# Mutating an antibody Fv against human APOBEC-2

The target was the CMP/dCMP-type deaminase domain of the human C->U-editing enzyme APOBEC-2.

Target sequence: GRNKTFLCYVVEAQGKGGQVQASRGYLEDEHAAAHAEEAFFNTILPAFDPALRYNVTWYVSSSPCAACADRIIKTLSKTKNLRLLILVGRLFMWEEPEIQAALKKL

Starting Fv, numbered sequentially along each chain: VH: QVQLVQSGAEVKKPGASVKVSCKGSGYNLARQPTHWVRQAPGQRLEWIGEIIAIFGLTYYNQKFKGRVTLTVDISASTAYMELSSLRSEDTAVYYCARLRQDENGVLFLDVWGQGTLVTVSS VL: DVVMTQSPLSLPVTPGEPASISCRSSQSVLSFLGKNQLNWYLQKPGQSPQLLIYGASNRFSGVPDRFSGSGSGTDFTLKISRVEAEDVGVYYCMQFSVTSTTFGQGTKVEIK

This is the structural model for those sequences.
Amino acid sequence: GRNKTFLCYVVEAQGKGGQVQASRGYLEDEHAAAHAEEAFFNTILPAFDPALRYNVTWYVSSSPCAACADRIIKTLSKTKNLRLLILVGRLFMWEEPEIQAALKKL
Amino acid sequence: QVQLVQSGAEVKKPGASVKVSCKGSGYNLARQPTHWVRQAPGQRLEWIGEIIAIFGLTYYNQKFKGRVTLTVDISASTAYMELSSLRSEDTAVYYCARLRQDENGVLFLDVWGQGTLVTVSS
Amino acid sequence: DVVMTQSPLSLPVTPGEPASISCRSSQSVLSFLGKNQLNWYLQKPGQSPQLLIYGASNRFSGVPDRFSGSGSGTDFTLKISRVEAEDVGVYYCMQFSVTSTTFGQGTKVEIK
Repeated sequence: GRNKTFLCYVVEAQGKGGQVQASRGYLEDEHAAAHAEEAFFNTILPAFDPALRYNVTWYVSSSPCAACADRIIKTLSKTKNLRLLILVGRLFMWEEPEIQAALKKL
Repeated sequence: QVQLVQSGAEVKKPGASVKVSCKGSGYNLARQPTHWVRQAPGQRLEWIGEIIAIFGLTYYNQKFKGRVTLTVDISASTAYMELSSLRSEDTAVYYCARLRQDENGVLFLDVWGQGTLVTVSS
Repeated sequence: DVVMTQSPLSLPVTPGEPASISCRSSQSVLSFLGKNQLNWYLQKPGQSPQLLIYGASNRFSGVPDRFSGSGSGTDFTLKISRVEAEDVGVYYCMQFSVTSTTFGQGTKVEIK
């Protein structure tokens, strides 16, 4: 079937006085709907407080597909209080120039 | 059908090391975190650490800093916990458990091994 | 670390009567999604812990409806509406954080 992407995330929120909150969780590709990357943006990101700054680290089992990479770029351009670090297992981030450029904007 | 089966009881002297195995079946041990928890006689459950094998990520209770190592042999579907420089206070039943997450991001340990008694005595 | 404090630590009960166990955390256990990262486990005599309640209030598959959990943030309660003989054991609350996972002291429920 589809390539089942596993994503482990760590979210660190910072306010004026330093770190306010840290949280972690896991996502997999959901049945028939969204890749794990999109699931993060659909379900977790909306809970972010605009007054805080967020450092997010993703550990992913597969490189983002081109569509997910486009969503990452769009989301980062709209979400100024978010820094995103994406770590792909042992694999290099080499699939598409657009993906590589998006990850470097962090 | 999901099971975690641990190695048998061990008796060790102070200063030695112990390595407890935890064989998982019915699921992909590489992708679901394995937690380790211990319970000294008459005491509460105490978290030791967690490993996410596919990423090589480990998180340890700082109490055990430098003495505990968690590993996974993915091909054998077996997690290991090694505790070194043993002391009498390390006498406990050691458990492995599988972490799950629901659709709302709630984390829980749904399957536990049967426990491995490690006794440290002079 | 997040400290989890249970009360009472010992709870003798008569079969058929209710039981209530309190758990308090030193810090909020709410996630970004407004979900409590708080679980309840039962360890029956001679057995491994077994999951009862996850997310403060969700019964795990196969857990009888006489068990219920409530609370949010820092204060949580596990209730058993009618205690049965098979419910004896030690009940633990547990929380997850990024750096640690911690358990309460345990509440020993036994038939008096």

Every structure and outcome below was computed, and nothing was measured.

## Light-chain F32I

Light-chain F32, in CDR-L1, lay against target V11, S23, I44 and F48. With isoleucine in its place, the modelled interaction got stronger, and this mutant replaced the starting design as the reference for comparison.

The isoleucine gave up target I44, added Q21 and Y54, and formed a backbone hydrogen bond to S23. A less bulky hydrophobic side chain may have let the loop settle against the target strand.

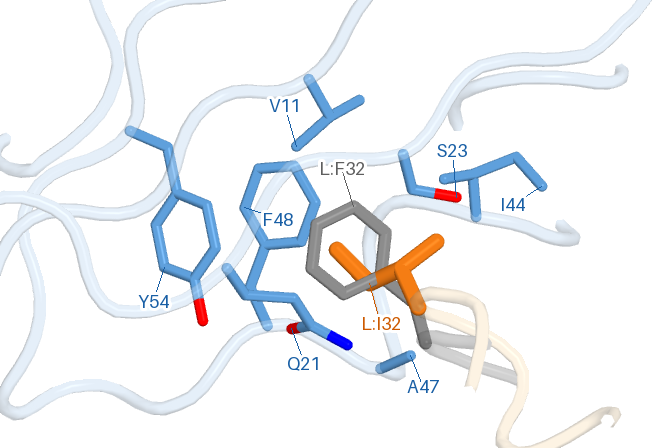
Light-chain F32I near target V11, Q21, S23, I44, F48 and Y54, with the old side chain gray, the new one orange and target residues blue. In every panel, a dashed line is a polar contact in that particular model; some don't hold up in repeat predictions, and the text doesn't count them.

## Heavy-chain I54L

In CDR-H2, heavy-chain I54 touched target S61. Changing it to leucine left the modelled interaction about the same, and the reference was kept. Leucine met target F6 and L91 instead, apparently an even exchange.

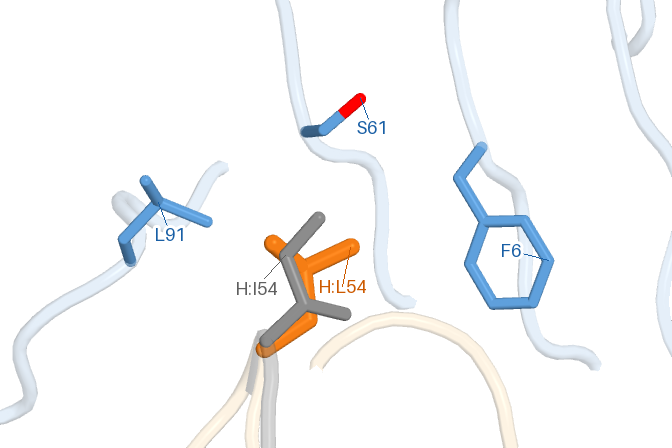
Heavy-chain I54L with target F6, S61 and L91.

## Heavy-chain I54N

The same isoleucine, beside target S61, was next replaced by asparagine. This mutation was computed to be unfavorable and was dropped. Asparagine only grazed its neighbors, including target F6, S61 and L91. Since the similarly sized leucine had been tolerated, polarity was the likely problem.

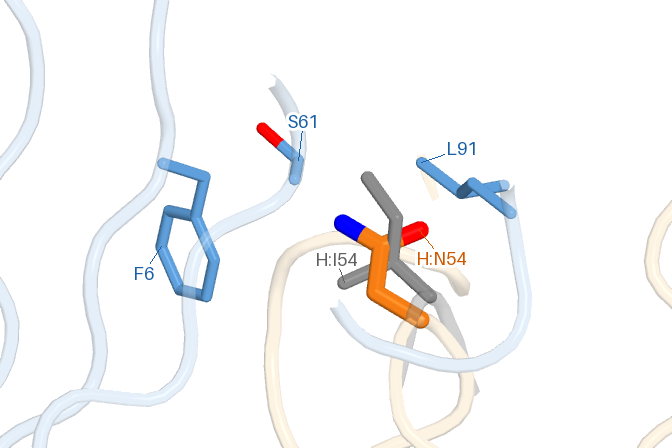
Heavy-chain I54N with target F6, S61 and L91.

## Light-chain I32V

Valine shortened light-chain I32, which contacted target V11, Q21, S23, F48 and Y54. The result was a predicted loss, so isoleucine stayed.

Valine retained the backbone hydrogen bond to target S23 but no longer reached Q21 or Y54. The three residues tried here suggested a preferred size, with phenylalanine too bulky and valine too short.

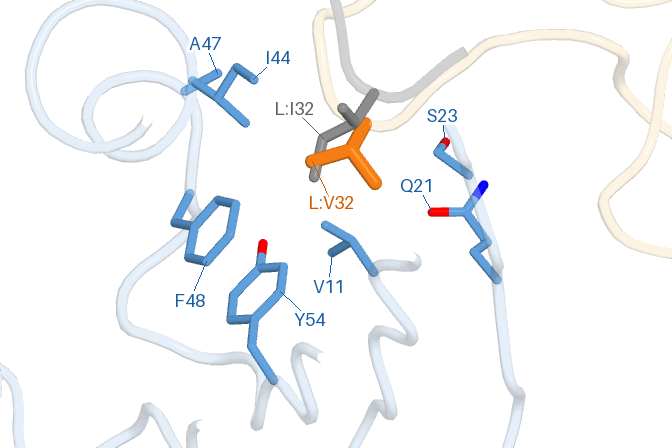
Light-chain I32V among target V11, Q21, S23, F48 and Y54.

## Light-chain S97D

Light-chain S97, in CDR-L3, only brushed target R24. Aspartate brought neither a predicted gain nor a loss and was not adopted. It too stayed at the fringe of the arginine: placing an opposite charge nearby did not produce a salt bridge.

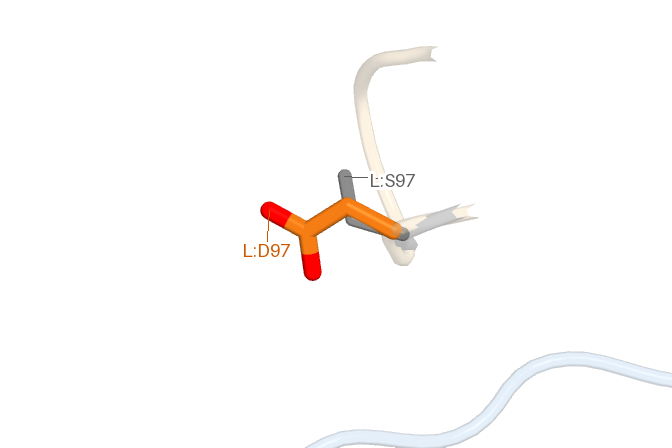
Light-chain S97D, with no target residue close enough to be drawn.

## Heavy-chain H35W

Heavy-chain H35, in CDR-H1, had no consistent contact with the target. When it became tryptophan, the modelled interaction got weaker, and histidine was retained.

The larger ring scarcely met target R24. Some contacts appeared elsewhere, but the backbone hydrogen bonds from light-chain S31 and I32 to target Q21 and S23 disappeared. The added bulk may have shifted how the whole Fv sat.

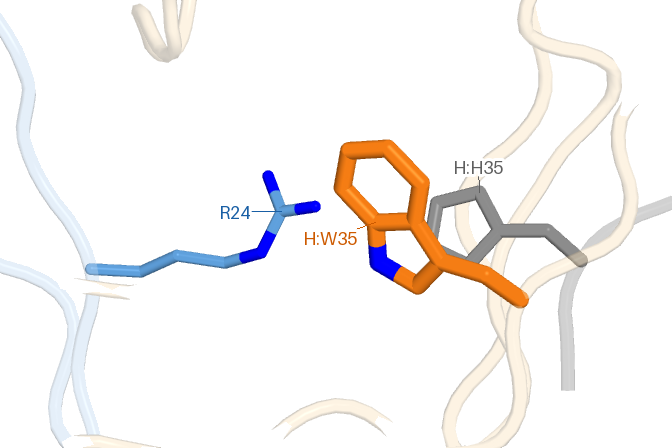
Heavy-chain H35W beside target R24.

## Light-chain L33A

Light-chain L33, in CDR-L1, rested on I44 in a target helix. Trimming it to alanine gave a predicted loss, and the reference stood.

Alanine lost that contact and only skimmed target A47, while neighboring light-chain I32 lost its packing and hydrogen bond with target S23. The leucine probably both covered a hydrophobic patch and steadied its own loop.

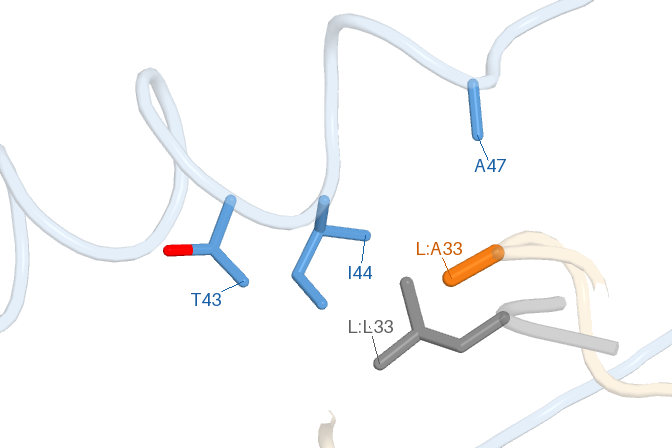
Light-chain L33A with target T43, I44 and A47.

## Heavy-chain Q101S

Heavy-chain Q101, in CDR-H3, lay against target Y26 and hydrogen-bonded to its backbone. Substituting serine was computed to be unfavorable, so glutamine remained.

Serine still touched target Y26, but bonded through its own backbone. Elsewhere, heavy-chain R31 came near the like-charged target R90. Glutamine's longer reach may have mattered, though the wider rearrangement left the cause uncertain.

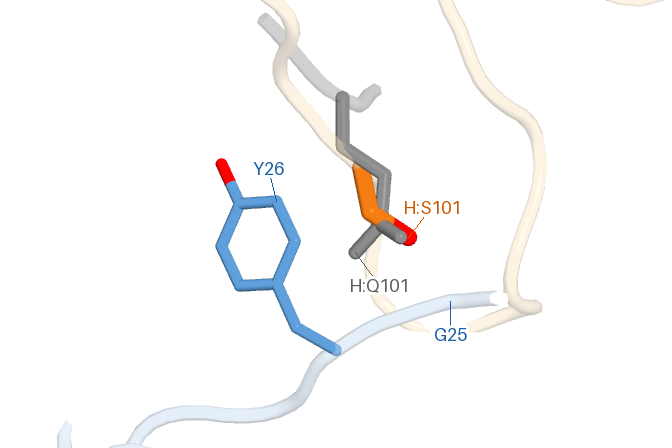
Heavy-chain Q101S with target G25 and Y26.

## Heavy-chain G105H

Histidine replaced heavy-chain G105, a CDR-H3 residue with no lasting target contact. The mutation produced a predicted gain and was carried into the reference.

Histidine hydrogen-bonded to target Y9 and packed against Y9 and L27. A side chain offering both a flat surface and polar atoms seems to have recruited a patch that glycine could not reach.

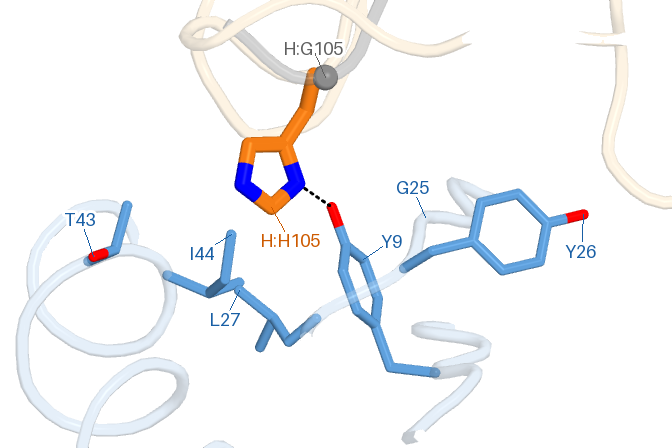
Heavy-chain G105H near target Y9, Y26, L27 and I44.

## Light-chain V98A

Light-chain V98, in CDR-L3, covered target V10, A22 and S23. With alanine, the modelled interaction was essentially unchanged, and valine was kept. Alanine lost target V10 but made a backbone hydrogen bond to R24, which may have offset the reduced packing.

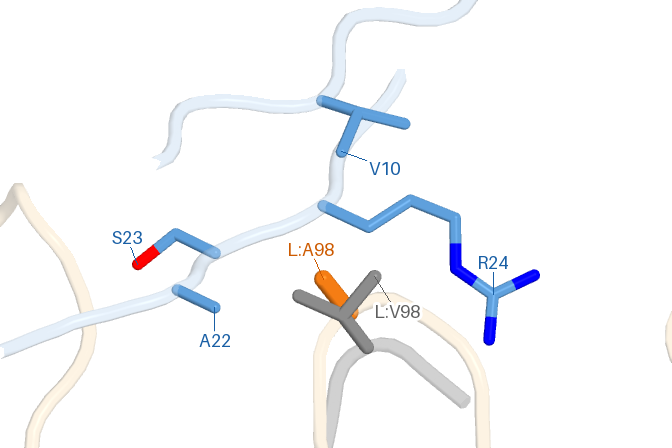
Light-chain V98A with target V10, A22, S23 and R24.

## Heavy-chain I54L in the G105H background

Leucine was tried again at heavy-chain I54, which now touched both target F6 and S61. The change was computed to be neutral and was not retained. Leucine held only target F6, consistent with a position that accepted either aliphatic shape.

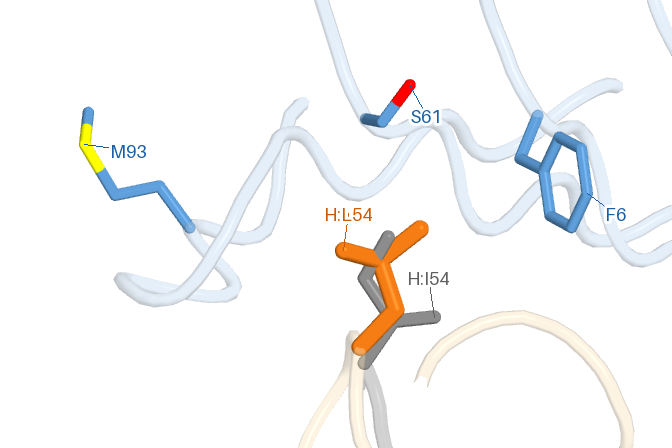
Heavy-chain I54L with target F6, S61 and M93.

## Heavy-chain G56I

Heavy-chain G56, in CDR-H2, made no stable contact with the target. Isoleucine there made little predicted difference, leaving the reference as it was. The new side chain only grazed target F92, while heavy-chain L57 gained that residue and heavy-chain F55 lost target C8. These shifts may have cancelled out.

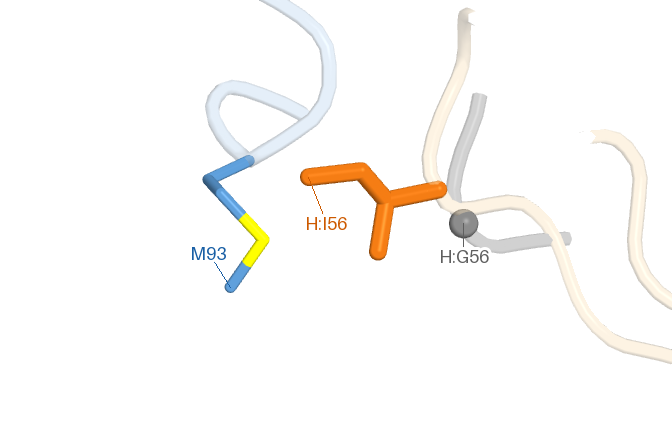
Heavy-chain G56I near target M93.

## Heavy-chain F55L

Heavy-chain F55, in CDR-H2, sat among target F6, C8, Y59, V60 and S61. On mutation to leucine, the modelled interaction got slightly stronger, and the mutant became the reference.

Leucine touched the same residues, and heavy-chain L57 additionally reached target C8. The site evidently did not require an aromatic ring, and the smaller side chain may have left its neighbor room to pack.

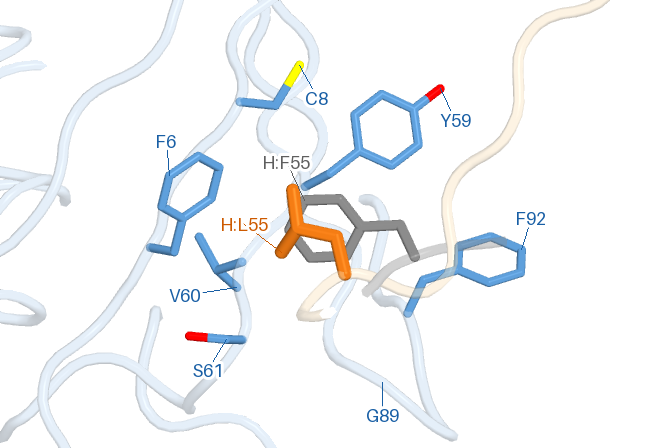
Heavy-chain F55L among target F6, C8, Y59, V60 and S61.

## Heavy-chain E50Q

Heavy-chain E50, in CDR-H2, formed a salt bridge with target R24 and a hydrogen bond to Y26. Exchanging it for glutamine caused a large predicted loss, and glutamate stayed.

The mutant could not be placed reliably on the target, so its contacts were unknown. Because glutamine has nearly the shape of glutamate but no charge, the salt bridge was probably an anchor for the complex.

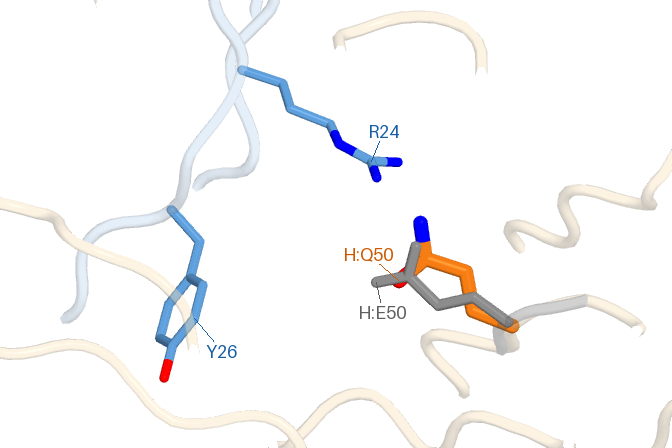
Heavy-chain E50Q with target R24 and Y26.

## Heavy-chain Y59I

Heavy-chain Y59, also in CDR-H2, leaned on target R24. Isoleucine was computed to be about as favorable and was not carried forward. It made only marginal contact with the arginine, while other contacts came and went. The tyrosine's packing therefore appeared dispensable.

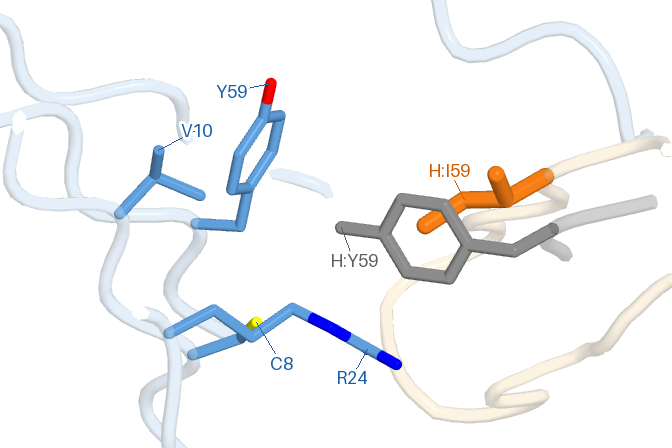
Heavy-chain Y59I with target C8, V10, R24 and the target's own Y59.

## Heavy-chain H105Q

Glutamine replaced heavy-chain H105, which hydrogen-bonded to target Y9 and touched Y9 and L27. The modelled interaction held steady, and histidine remained in the reference.

Glutamine preserved both the bond and the packing with target Y9, trading L27 for I44. This suggested that reaching Y9 with a polar group mattered more than having a ring.

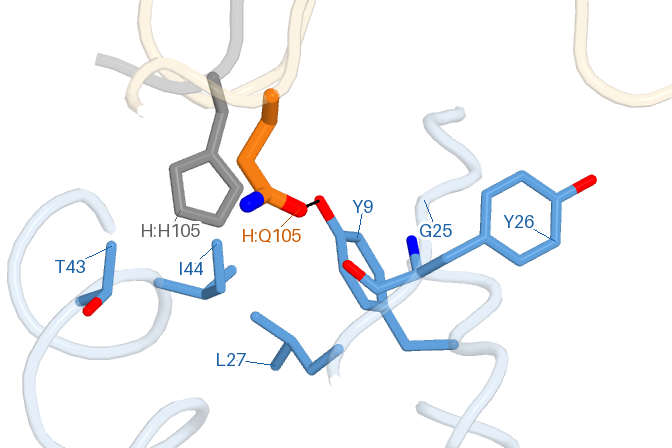
Heavy-chain H105Q near target Y9, Y26, L27 and I44.

## Heavy-chain R31W

Heavy-chain R31, in CDR-H1, made a salt bridge with target E28. Tryptophan gave no clear predicted change, so arginine was kept. The indole lay against target K4 and F6, and this packing may have compensated for the lost charge pair.

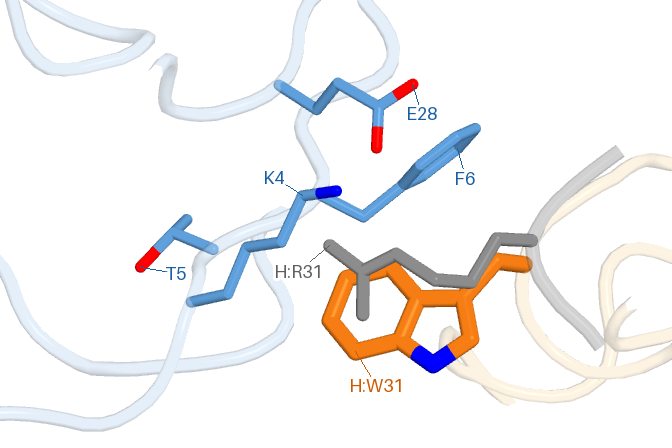
Heavy-chain R31W with target K4, T5, F6 and E28.

## Heavy-chain R100L

Although it belonged to CDR-H3, heavy-chain R100 had no persistent target contact. Its mutation to leucine was computed to be neutral, and the reference did not change. Leucine did not engage the target either, which probably explains why removing the charge mattered so little.

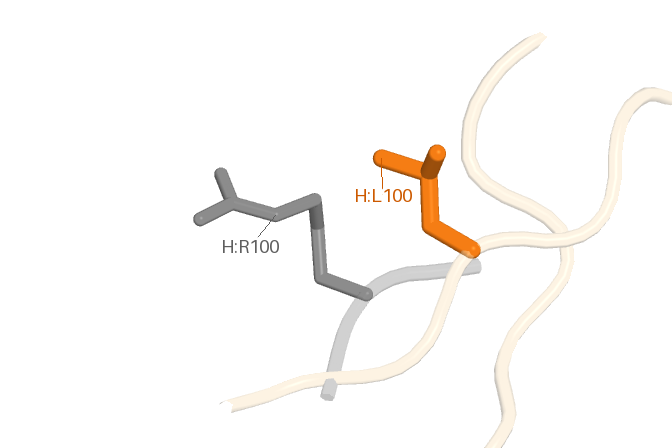
Heavy-chain R100L, with no target residue near enough to be shown.

## Light-chain V98I

Isoleucine lengthened light-chain V98, which touched target V10, A22 and S23. The modelled interaction stayed about level, and valine was retained. Isoleucine exchanged target S23 for E12 and made a backbone hydrogen bond to R24. Together with the alanine result, this pointed to a position tolerant of different nonpolar sizes.

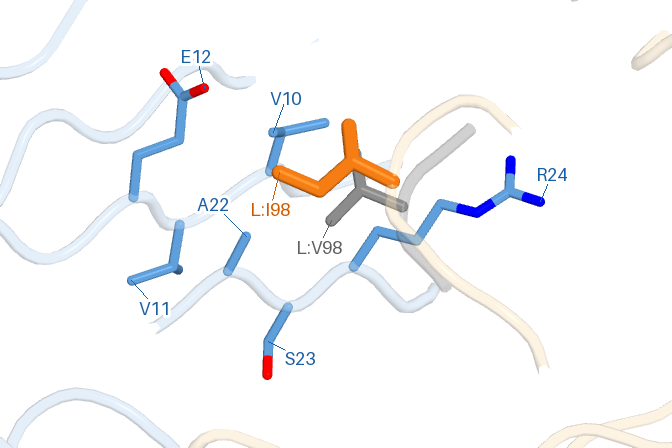
Light-chain V98I with target V10, E12, A22, S23 and R24.

## Light-chain F32I + heavy-chain G105H + heavy-chain F55L

The best design carried these three mutations. Together they gave a large predicted gain over the starting Fv, with an interface modelled at moderate confidence.

Final sequence: VH: QVQLVQSGAEVKKPGASVKVSCKGSGYNLARQPTHWVRQAPGQRLEWIGEIIAILGLTYYNQKFKGRVTLTVDISASTAYMELSSLRSEDTAVYYCARLRQDENHVLFLDVWGQGTLVTVSS VL: DVVMTQSPLSLPVTPGEPASISCRSSQSVLSILGKNQLNWYLQKPGQSPQLLIYGASNRFSGVPDRFSGSGSGTDFTLKISRVEAEDVGVYYCMQFSVTSTTFGQGTKVEIK

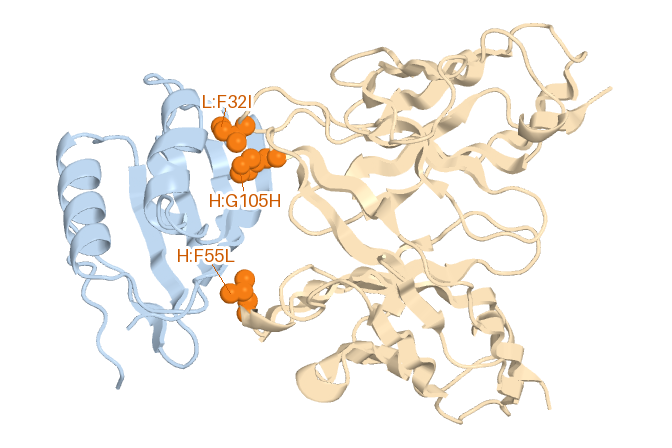
The final complex, with the target pale blue, the Fv pale orange and the side chains that differ from the start as orange spheres.

## What the predictions favored

The predictions favored a binder organized around target R24 and Y26. The clearest requirement was a negatively charged side chain at heavy-chain position 50, where glutamate engaged both. Heavy-chain P33, I52, L99 and L107 surrounded the tyrosine but were never varied. Heavy-chain Q101 bonded to its backbone and was preferred to the shorter serine.

Two hydrophobic patches suited aliphatic side chains. Around target F6, C8 and Y59 to S61, the models favored isoleucine or leucine at heavy-chain 54 and, slightly, leucine over phenylalanine at heavy-chain 55. Around target S23, I44 and F48, they favored isoleucine at light-chain 32 and leucine at light-chain 33. A polar side chain long enough to hydrogen-bond to target Y9, either histidine or glutamine at heavy-chain 105, extended the interface.

Heavy-chain positions 31, 56, 59 and 100 and light-chain positions 97 and 98 accepted the mutations tried without predicted benefit. The changes to avoid were making heavy-chain 54 polar, crowding heavy-chain 35 with tryptophan, shortening light-chain I32, light-chain L33 or heavy-chain Q101, and above all removing the charge of heavy-chain E50.